Scientist: What surface does this minibinder cover on its target, the NAD(P)H-hydrate epimerase from Planctomycetota?

Colleague: An exposed strand and the helices and loops beside it, a largely hydrophobic patch bordered by charged residues. Every structure and outcome here is computed, and none has been checked by experiment.

Scientist: The target sequence is: MRTLTRAQARAHDAHCIEVLGMPRLLLMENAASAVAREVLLVADRHVGEIVIVCGEGDNGGDGFAIARHLCAAGRSVRVATIGEPRGDAARTMAHIARSMGLPVTAFTPVEPPRAPGIVVDALLGTGCDRAVVGRHREAIEWMNGCGAPIVSVDLPSGIDADTGQPHGCAVRAALTVTFVAPKAGFEAAARWLGAVVVAGIGAPAPQ

The starting binder, our current lead, is: MDYYEIPLYIEKSVDSSELADPEFSEALYDRLMEAYNAGEESVVVELERDGELYRFEARFETINGKPAIVATMERIR

Here is the predicted structure of the unmutated complex.
């Protein structure tokens, strides 16, 4: 089983998009479908609202798309956001989710009246390369403290994809659904990862 | 999960719901680590949860010079 550094994962994405002509939105949809499938399995035994914590990047875009899939499958879902989506694909997924009437609100660290059944961590992906502070840190601490199982998208937020070390704090996932291949840092990140599912996204194997 | 010392990769998952349960996942991991520490190259673990029987076929591999567990998971009756 091959692993990818942050740079190699980005190069693979770029190859798919720029050489093979796969739109980023297509890759995001396939990634979201794979995560939603795993979340639905967890939801069968963890009754309650599914809360998806979305950051500003493409990891957050995956989160909006996941929310759409879960809502379409009849689950009770809401999205808590940190910042606004920045990339075109992420903005598209957020727009669709809002247009469907999904509850989307800005994240606050105030504990909800009722604990979620599941939390989906879509806050930070392979782009996490400096200390996690402010609202991002508050969100990680909230997810870790809420008592629900956490499913992390691609890697646990706060973990360095190359070293496996937290940038000050990190999500402790029960399950990590990572795309294409494990990241190089996973060898040092076992206690943060939980069980790891490596999901295909309909793209060729990395070179 | 604080008890995970080496990564657990699930190649074929038909029911990830049980891996989200701390008691089940810790029981699985304890059985895998027992076999690993005994120097086994592979192990089959069967665990029961709520009347369902799950079979894990696990291999102990080296990825980039570091240990890893690679398993398939299947519900059996």
């Amino acid at each position: 089983m091959r692993t990818l550094t942050r740079a190699q994962a980005r190069a693979h994405d770029a190859h798919c998009i720029e050489v093979l002509g796969m739109p980023r939105l297509l890759l995001m949809e396939n990634a979201a479908s794979a995560v939603a499938r795993e979340v639905l399995l967890v939801a069968d035994r963890h009754v309650g609202e599914i809360v998806i914590v979305c950051g500003e990047g493409d990891n957050g875009g995956d989160g909006f798309a996941i929310a759409r899939h879960l809502c379409a499958a009849g689950r009770s879902v809401r999205v808590a956001t940190i910042g606004e989506p920045r990339g075109d694909a992420a903005r598209t997924m957020a727009h669709i989710a809002r247009s469907m009437g999904l509850p989307v609100t800005a994240f606050t660290p105030v504990e909800p009246p009722r604990a979620p059944g599941i939390v989906v961590d879509a806050l930070l992906g392979t782009g996490c390369d400096r200390a996690v502070v402010g609202r991002h840190r508050e969100a990680i601490e909230w997810m870790n403290g809420c008592g629900a199982p956490i499913v992390s998208v691609d890697l646990p937020s706060g973990i360095d994809a190359d070293t496996g070390q937290p940038h000050g704090c990190a999500v402790r996932a029960a399950l990590t659904v990572t795309f294409v291949a494990p990241k190089a840092g996973f060898e040092a990140a076992a206690r943060w990862l939980g069980a790891v599912v490596v999901a295909g996204i309909g793209a060729p194997a990395p070179q | 999960m604080d008890y995970y010392e080496i990564p657990l990769y699930i190649e074929k998952s038909v029911d990830s719901s049980e891996l989200a349960d701390p008691e089940f996942s810790e029981a699985l991991y304890d059985r895998l680590m027992e076999a690993y520490n005994a120097g086994e190259e592979s192990v089959v673990v069967e665990l029961e949860r709520d009347g369902e029987l799950y079979r894990f076929e696990a291999r102990f591999e080296t990825i980039n010079g570091k240990p890893a567990i690679v398993a398939t998971m299947e519900r059996i009756r």

Tell me plainly whether Leu8Gln with Ser17Gly helps or harms the binder's binding.

Colleague: It harms predicted binding badly. The binder's Leu8 pairs its backbone with the target's Val196, strand to strand, and its Ser17 lies against the target's Arg45. The mutant has no reliable placement, so neither mutation can be singled out.

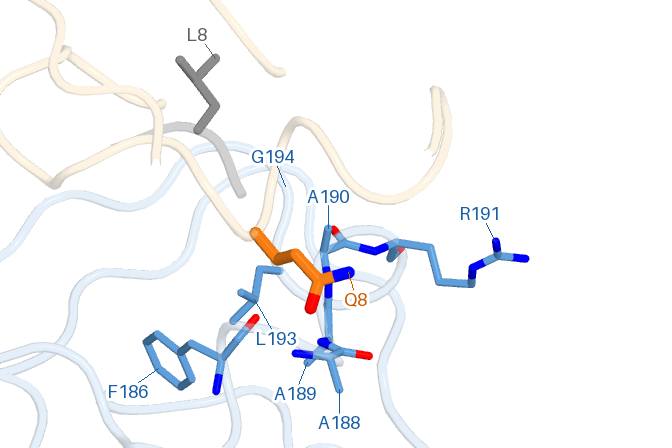
Leu8Gln overlaid on the lead's pose near target Phe186, Ala190 and Gly194, with old side chains gray, new ones orange and target residues blue. The close-ups each come from a single predicted structure, whose polar contacts are dashed; some don't hold up in repeat predictions, and the text doesn't count them.

Scientist: True or false: Tyr4Ile with Ser17Leu makes it a weaker binder.

Colleague: True, it is predicted to be weaker. Leu17 leaves the target's Arg45 for a mostly hydrophobic patch including Val42, Val151 and Leu175. But the binder's Tyr4 loop sat against target Ala190 and Gly194, with a backbone hydrogen bond to Arg191, and Ile4 only grazes that region. Binder Ser16 also loses its hydrogen bond to target Glu38. Those losses may outweigh the new packing.

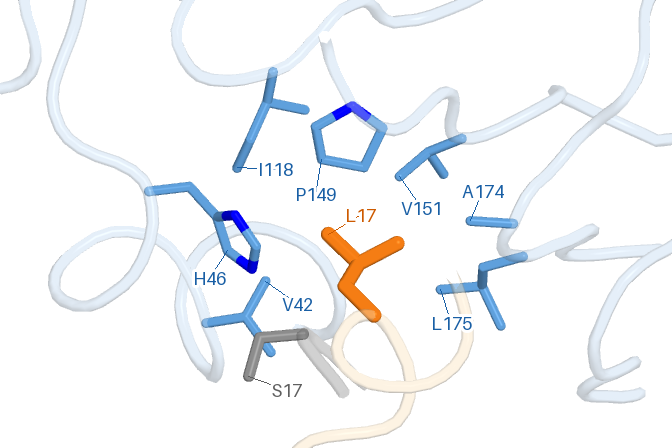
Ser17Leu, with the old binder overlaid on the new pose, near target Val42, Val151 and Leu175.

Scientist: Is it true that Tyr4His, Ser16Ala, Glu18His and Ala20Ser would leave binding unaffected?

Colleague: No, predicted binding drops. His4 keeps only target Ala190. In the binder's first helix, Ala16 lacks the hydroxyl that bonded to target Glu38, His18 touches Arg45 without glutamate's salt bridge, and Ser20 trades Val42 for Pro149. Any of these could contribute.

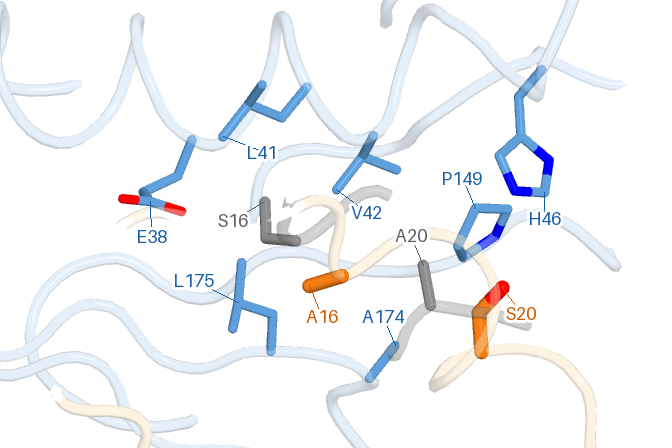
Ala20Ser and Ser16Ala near target Glu38, Val42 and Pro149.

Scientist: Would ordering Leu8Asn with Tyr9Ala give me a better binder?

Colleague: No, a much worse one by prediction, with no convincing docked position. Both sit in the binder's pairing strand. Alanine removes the ring that covered target Met1, Pro182 and Val196, and asparagine generally suits strands poorly, so either could undermine the pairing.

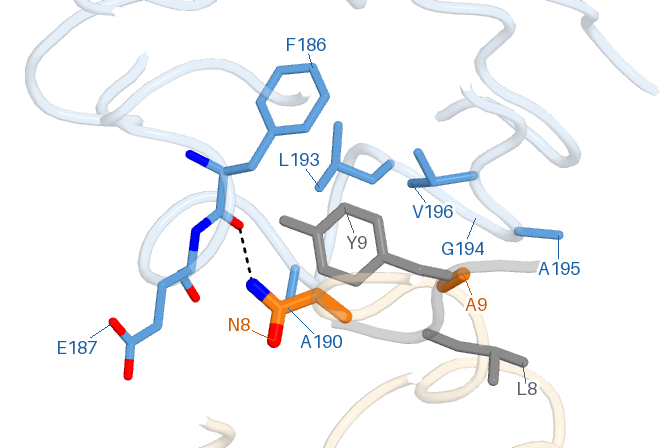
Tyr9Ala and Leu8Asn near target Phe186, Ala195 and Val196.

Scientist: Would you expect Tyr4Glu, Leu8Tyr, Ser16Ala and Leu19Met to destabilise the complex?

Colleague: Yes, the modelled complex is greatly destabilised. Backbone bonds to target Arg191 and Val196 survive, and Tyr8 and Met19 both touch Ala195. However, Glu4 gives up tyrosine's contacts with target Ala190 and Gly194, and Ala16 cannot bond to Glu38. Backbone pairing alone seems insufficient.

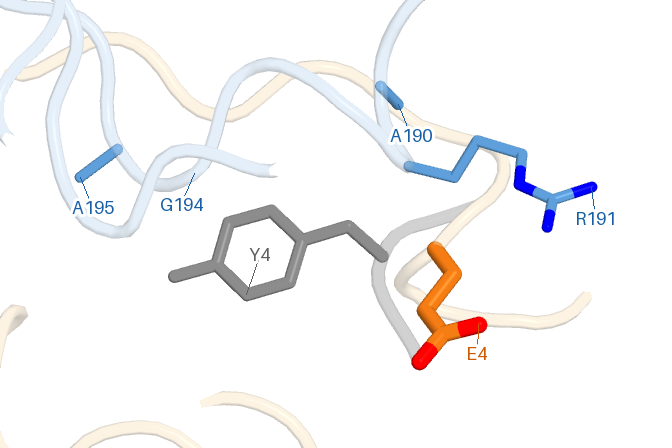
Tyr4Glu near target Ala190, Arg191 and Gly194.

Scientist: Do Tyr4Glu, Asp15Leu, Ser17Asn and Leu19Gln together help or harm?

Colleague: They do severe harm to predicted binding, leaving the binder's placement uncertain. In the lead, Asp15 merely brushes target Leu41, Ser17 meets Arg45 and Leu19 covers Ala195. Polar replacements for the binder's Tyr4 and Leu19 plausibly cost hydrophobic contact.

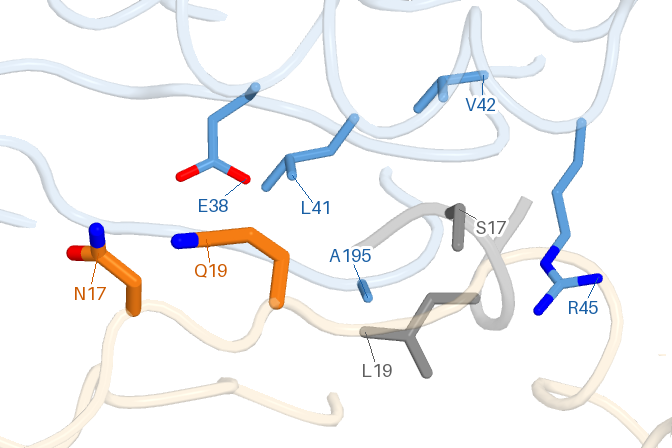
Ser17Asn and Leu19Gln overlaid on the lead's pose near target Arg45 and Ala195.

Scientist: True or false: Ser17Gly, Glu18Arg, Arg49Gln and Lys66Arg weaken binding.

Colleague: False, predicted binding strengthens, and this becomes the current lead. Gly17 leaves target Arg45 and makes a backbone hydrogen bond to Glu38. Arg18 exchanges the Arg45 salt bridge for contact with Leu41. Gln49, on the binder's second strand, now meets target Arg45, perhaps because it lacks arginine's repelling charge. Arg66 stays against target Glu187, which gains a hydrogen bond from binder Asn64, while binder Tyr3 reaches target Arg191. The credit belongs to the set.

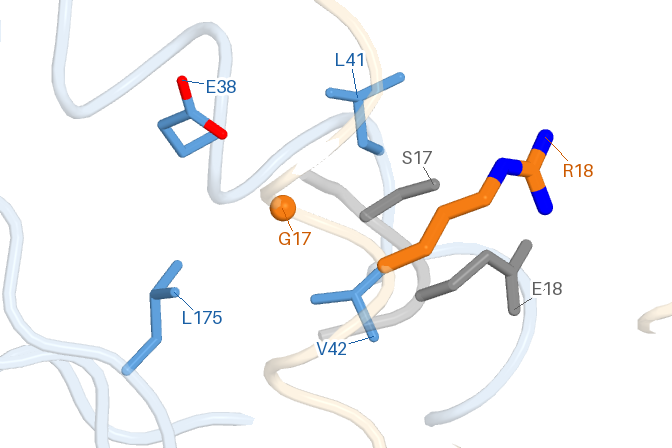
Ser17Gly and Glu18Arg, with the old binder overlaid on the new pose, near target Glu38 and Leu41.

Scientist: Would Leu8Tyr, Tyr9Leu, Arg18Met and Pro22Thr leave binding unaffected?

Colleague: No, computed binding falls sharply. Tyr8 keeps the strand pairing, but Leu9 holds only target Met1 and Val196, losing Pro182 and Phe186, which suggests the ring's reach matters. Met18 shifts from target Leu41 to Arg45, Thr22 loses a faint contact with His46, and binder Asn64 releases target Thr3.

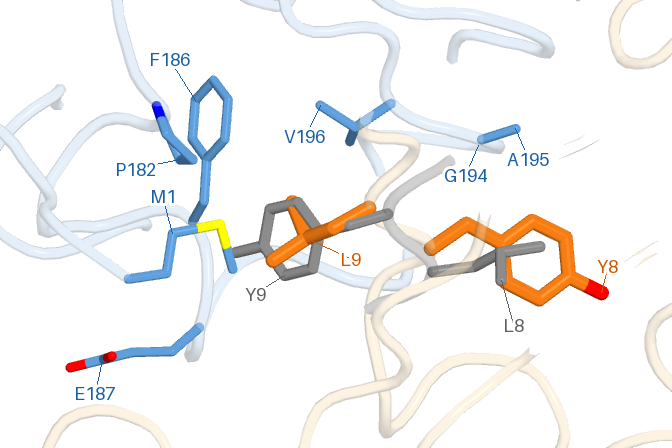
Tyr9Leu and Leu8Tyr near target Pro182, Phe186 and Val196.

Scientist: Would ordering Pro7Ala with Lys12Gln get me a better binder?

Colleague: Yes, a better one by prediction, and it becomes the current lead. Ala7 touches target Ala190 more lightly than proline did, and binder position 12 has no lasting contact either way. Binder Tyr9 now touches and hydrogen-bonds to target Glu187, while Asn64 loses its bond there. Removing proline might let the loop and adjoining strand settle differently.

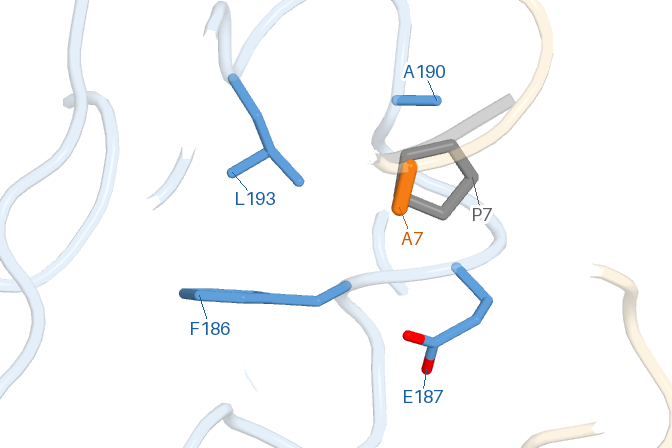
Pro7Ala near target Phe186, Glu187 and Ala190.

Scientist: Would you expect Ala20Lys with Asp21Glu to destabilise the complex?

Colleague: Yes, strongly, and the prediction finds no trustworthy arrangement. The binder's Ala20 rests on target Val42, while Asp21 skims His46. A long, charged lysine probably fits that hydrophobic spot poorly, though its effect isn't isolated.

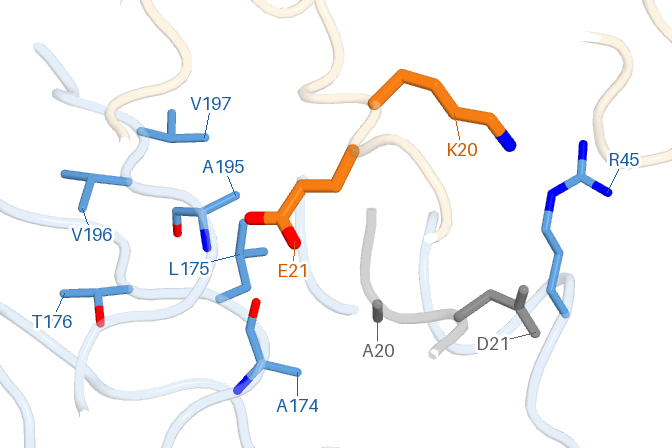
Ala20Lys and Asp21Glu overlaid on the lead's pose near target Arg45 and Leu175.

Scientist: Tell me plainly whether Gly17Asp with Asn64Val helps or harms.

Colleague: It harms predicted binding considerably. Gly17 only skirts the target helix in this lead, and Asp17 adds a salt bridge to Arg45. But Val64, though touching target Thr3, cannot make asparagine's hydrogen bonds to Thr3 and the Ala184 backbone. The new salt bridge doesn't rescue the pair.

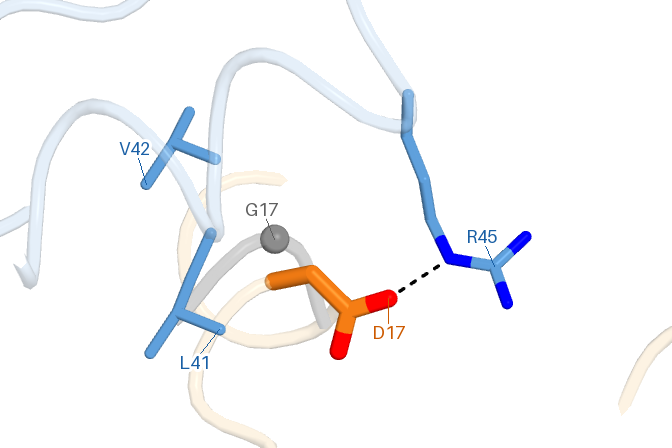
Gly17Asp near target Leu41, Val42 and Arg45.

Scientist: True or false: Ile6Ala, Leu8Met, Leu19Tyr and Ala20Leu make a weaker binder.

Colleague: True, far weaker in the prediction, with no dependable binding position. The binder's Ile6 hardly contacts target Ala190, and Leu8 pairs with Val196. Its Leu19 and Ala20 sit against target Ala195 and Val42, so enlarging both may crowd the helix away.

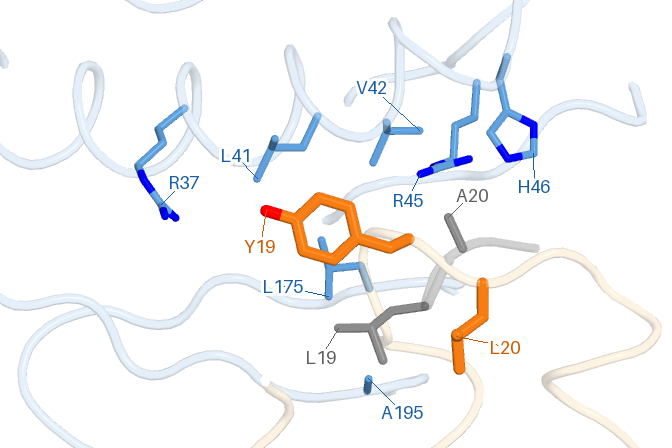
Ala20Leu and Leu19Tyr overlaid on the lead's pose near target Val42, Leu175 and Ala195.

Scientist: Is it true that Val14Pro with Thr62Ile would leave binding unaffected?

Colleague: No, predicted binding rises, making this the current lead. The mutated residues' own contacts don't explain it: Pro14, like valine, just brushes target Leu41, and position 62 stays off the target. Elsewhere, binder Gln12 gains target Val197 and Ala199, and Tyr9 gains Phe186. Proline may stiffen the binder's loop, and isoleucine may favor its third strand.

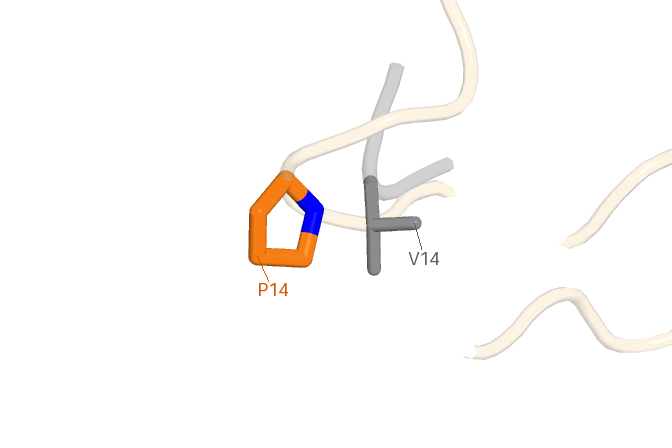
Val14Pro, with the old binder overlaid on the new pose and no target residue close enough to draw.

Scientist: Would ordering Ala20Ser with Ile63Met give me a better binder?

Colleague: No, the prediction is for a far worse one. Met63 retains isoleucine's contacts with target Met1 and Glu187, but Ser20 loosens alanine's fit against Val42 and Leu175, where a hydroxyl may be unwelcome. Binder Tyr3, Tyr9 and Asp21 also lose contacts with target Arg191, Glu187 and His46, respectively.

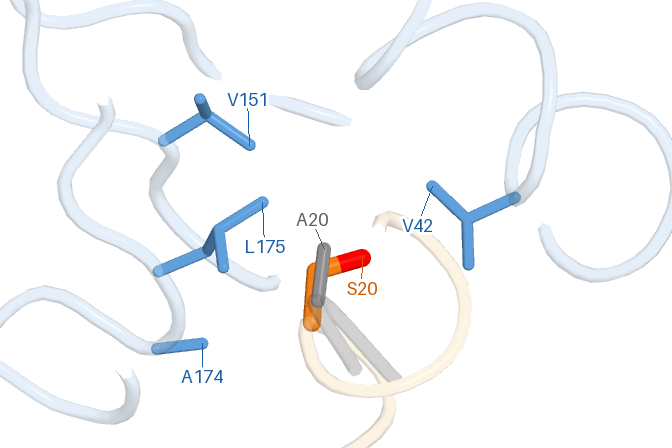
Ala20Ser near target Val42, Val151 and Leu175.

Scientist: Would you expect Ile6Phe with Tyr9Phe to destabilise the complex?

Colleague: Yes, it is predicted to be less stable. Phe6 remains marginal beside target Ala190. Phe9 keeps tyrosine's hydrophobic partners but loses target Glu187, hydrogen bond included, which suggests the hydroxyl is useful. Binder Tyr4 also loses its backbone bond to target Arg191, so the hydroxyl may not explain everything.

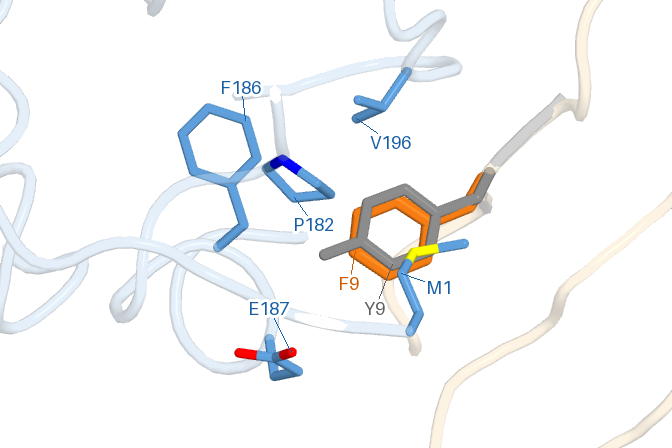
Tyr9Phe near target Pro182, Phe186 and Glu187.

Scientist: Does Pro14Leu with Arg18Gln help or harm?

Colleague: It harms heavily in the model, which cannot place the binder with confidence. Both original residues only graze the target around Leu41, so direct contacts explain little. The shape of the binder's loop and helix may matter more.

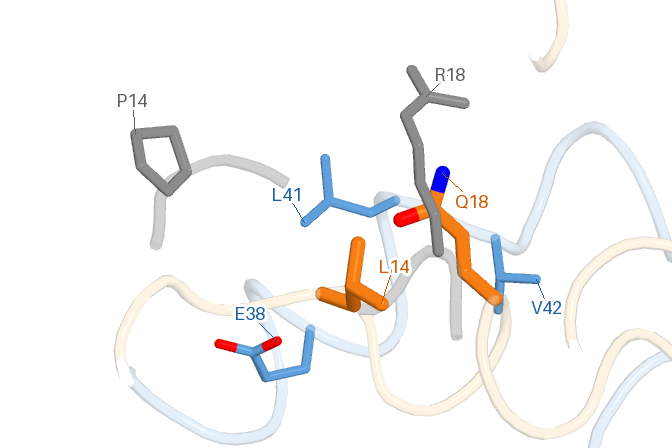
Pro14Leu and Arg18Gln overlaid on the lead's pose near target Glu38, Leu41 and Val42.

Scientist: True or false: Gly17Leu with Arg66Tyr weakens binding.

Colleague: True, predicted binding is much weaker. Leu17 loses glycine's backbone bond to target Glu38 and hardly reaches Leu41. Binder Ser16 also releases Glu38, and Leu19 moves from target Ala195 to Leu175, suggesting a shifted helix. Tyr66, on the binder's fourth strand, still touches target Glu187 and Ala188, but without a complementary charge.

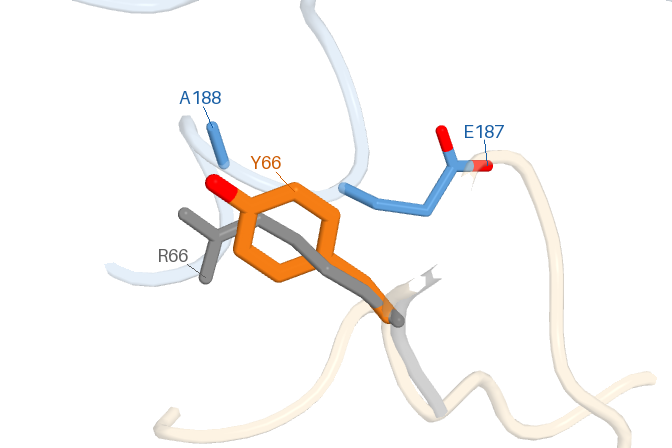
Arg66Tyr near target Glu187 and Ala188.

Scientist: Would Ile6Thr, Pro14Ala, Gln49Asp and Ile63Leu leave binding unaffected?

Colleague: No, computed binding drops steeply. Asp49 turns a contact with target Arg45 into a salt bridge, Leu63 keeps Met1 and Glu187, and Thr6 and Ala14 stay peripheral. Yet binder Tyr3, Tyr4 and Gln12 lose target Arg191, Ala190 and Val197, respectively, and binder Arg18 comes near the like-charged Arg45. The damage appears spread across the interface.

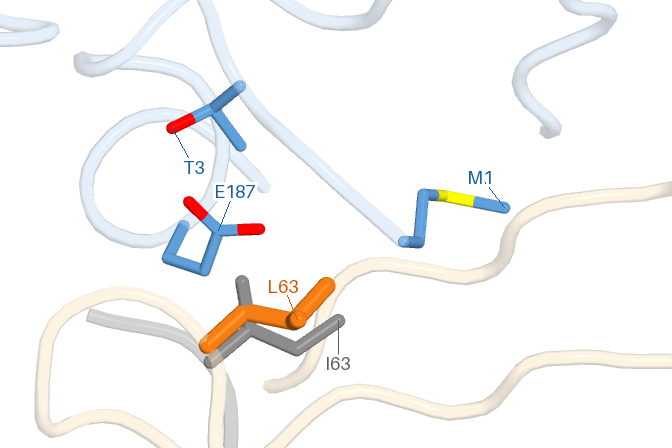
Ile63Leu near target Met1, Thr3 and Glu187.

Scientist: Which design comes out best overall?

Colleague: The one carrying Pro7Ala, Lys12Gln, Val14Pro, Ser17Gly, Glu18Arg, Arg49Gln, Thr62Ile and Lys66Arg. Its modelled interface is confident and far better than the starting one.

Its sequence is: MDYYEIALYIEQSPDSGRLADPEFSEALYDRLMEAYNAGEESVVVELEQDGELYRFEARFEIINGRPAIVATMERIR

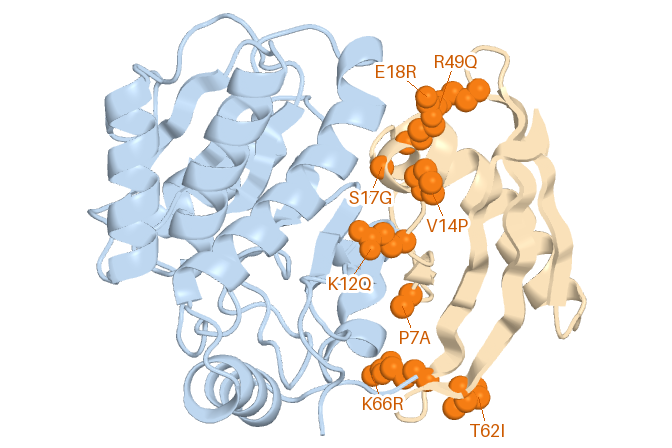
The whole final complex, with the target pale blue, the binder pale orange and side chains that differ from the start as orange spheres.

Scientist: So what does this target want from a binder?

Colleague: The predictions favor a binder strand whose Leu8 and Ile10 pair with the backbone of target Val196. Binder Tyr9 supplies a ring for target Met1, Pro182 and Phe186, plus a hydroxyl for Glu187, while Tyr4 covers Ala190 and Gly194 and bonds to the Arg191 backbone.

On the binder's helix, they favor Ser16 and Gly17 for hydrogen bonds to target Glu38, Leu19 for Ala195, and a small, nonpolar Ala20 for Val42 and Leu175, with Pro14 in the preceding loop. Around the rim, binder Asp21 and Asp50 form salt bridges with target Arg45, Asn64 bonds to Thr3, Ala184 and Glu187, and Ile63 and Arg66 lie against Glu187.

They disfavor replacing the binder's Tyr4, Leu8 or Tyr9, putting bulk or polarity at position 20, and gaining a salt bridge at the expense of existing contacts. Since every mutant combines several mutations, these preferences for individual positions remain inferences.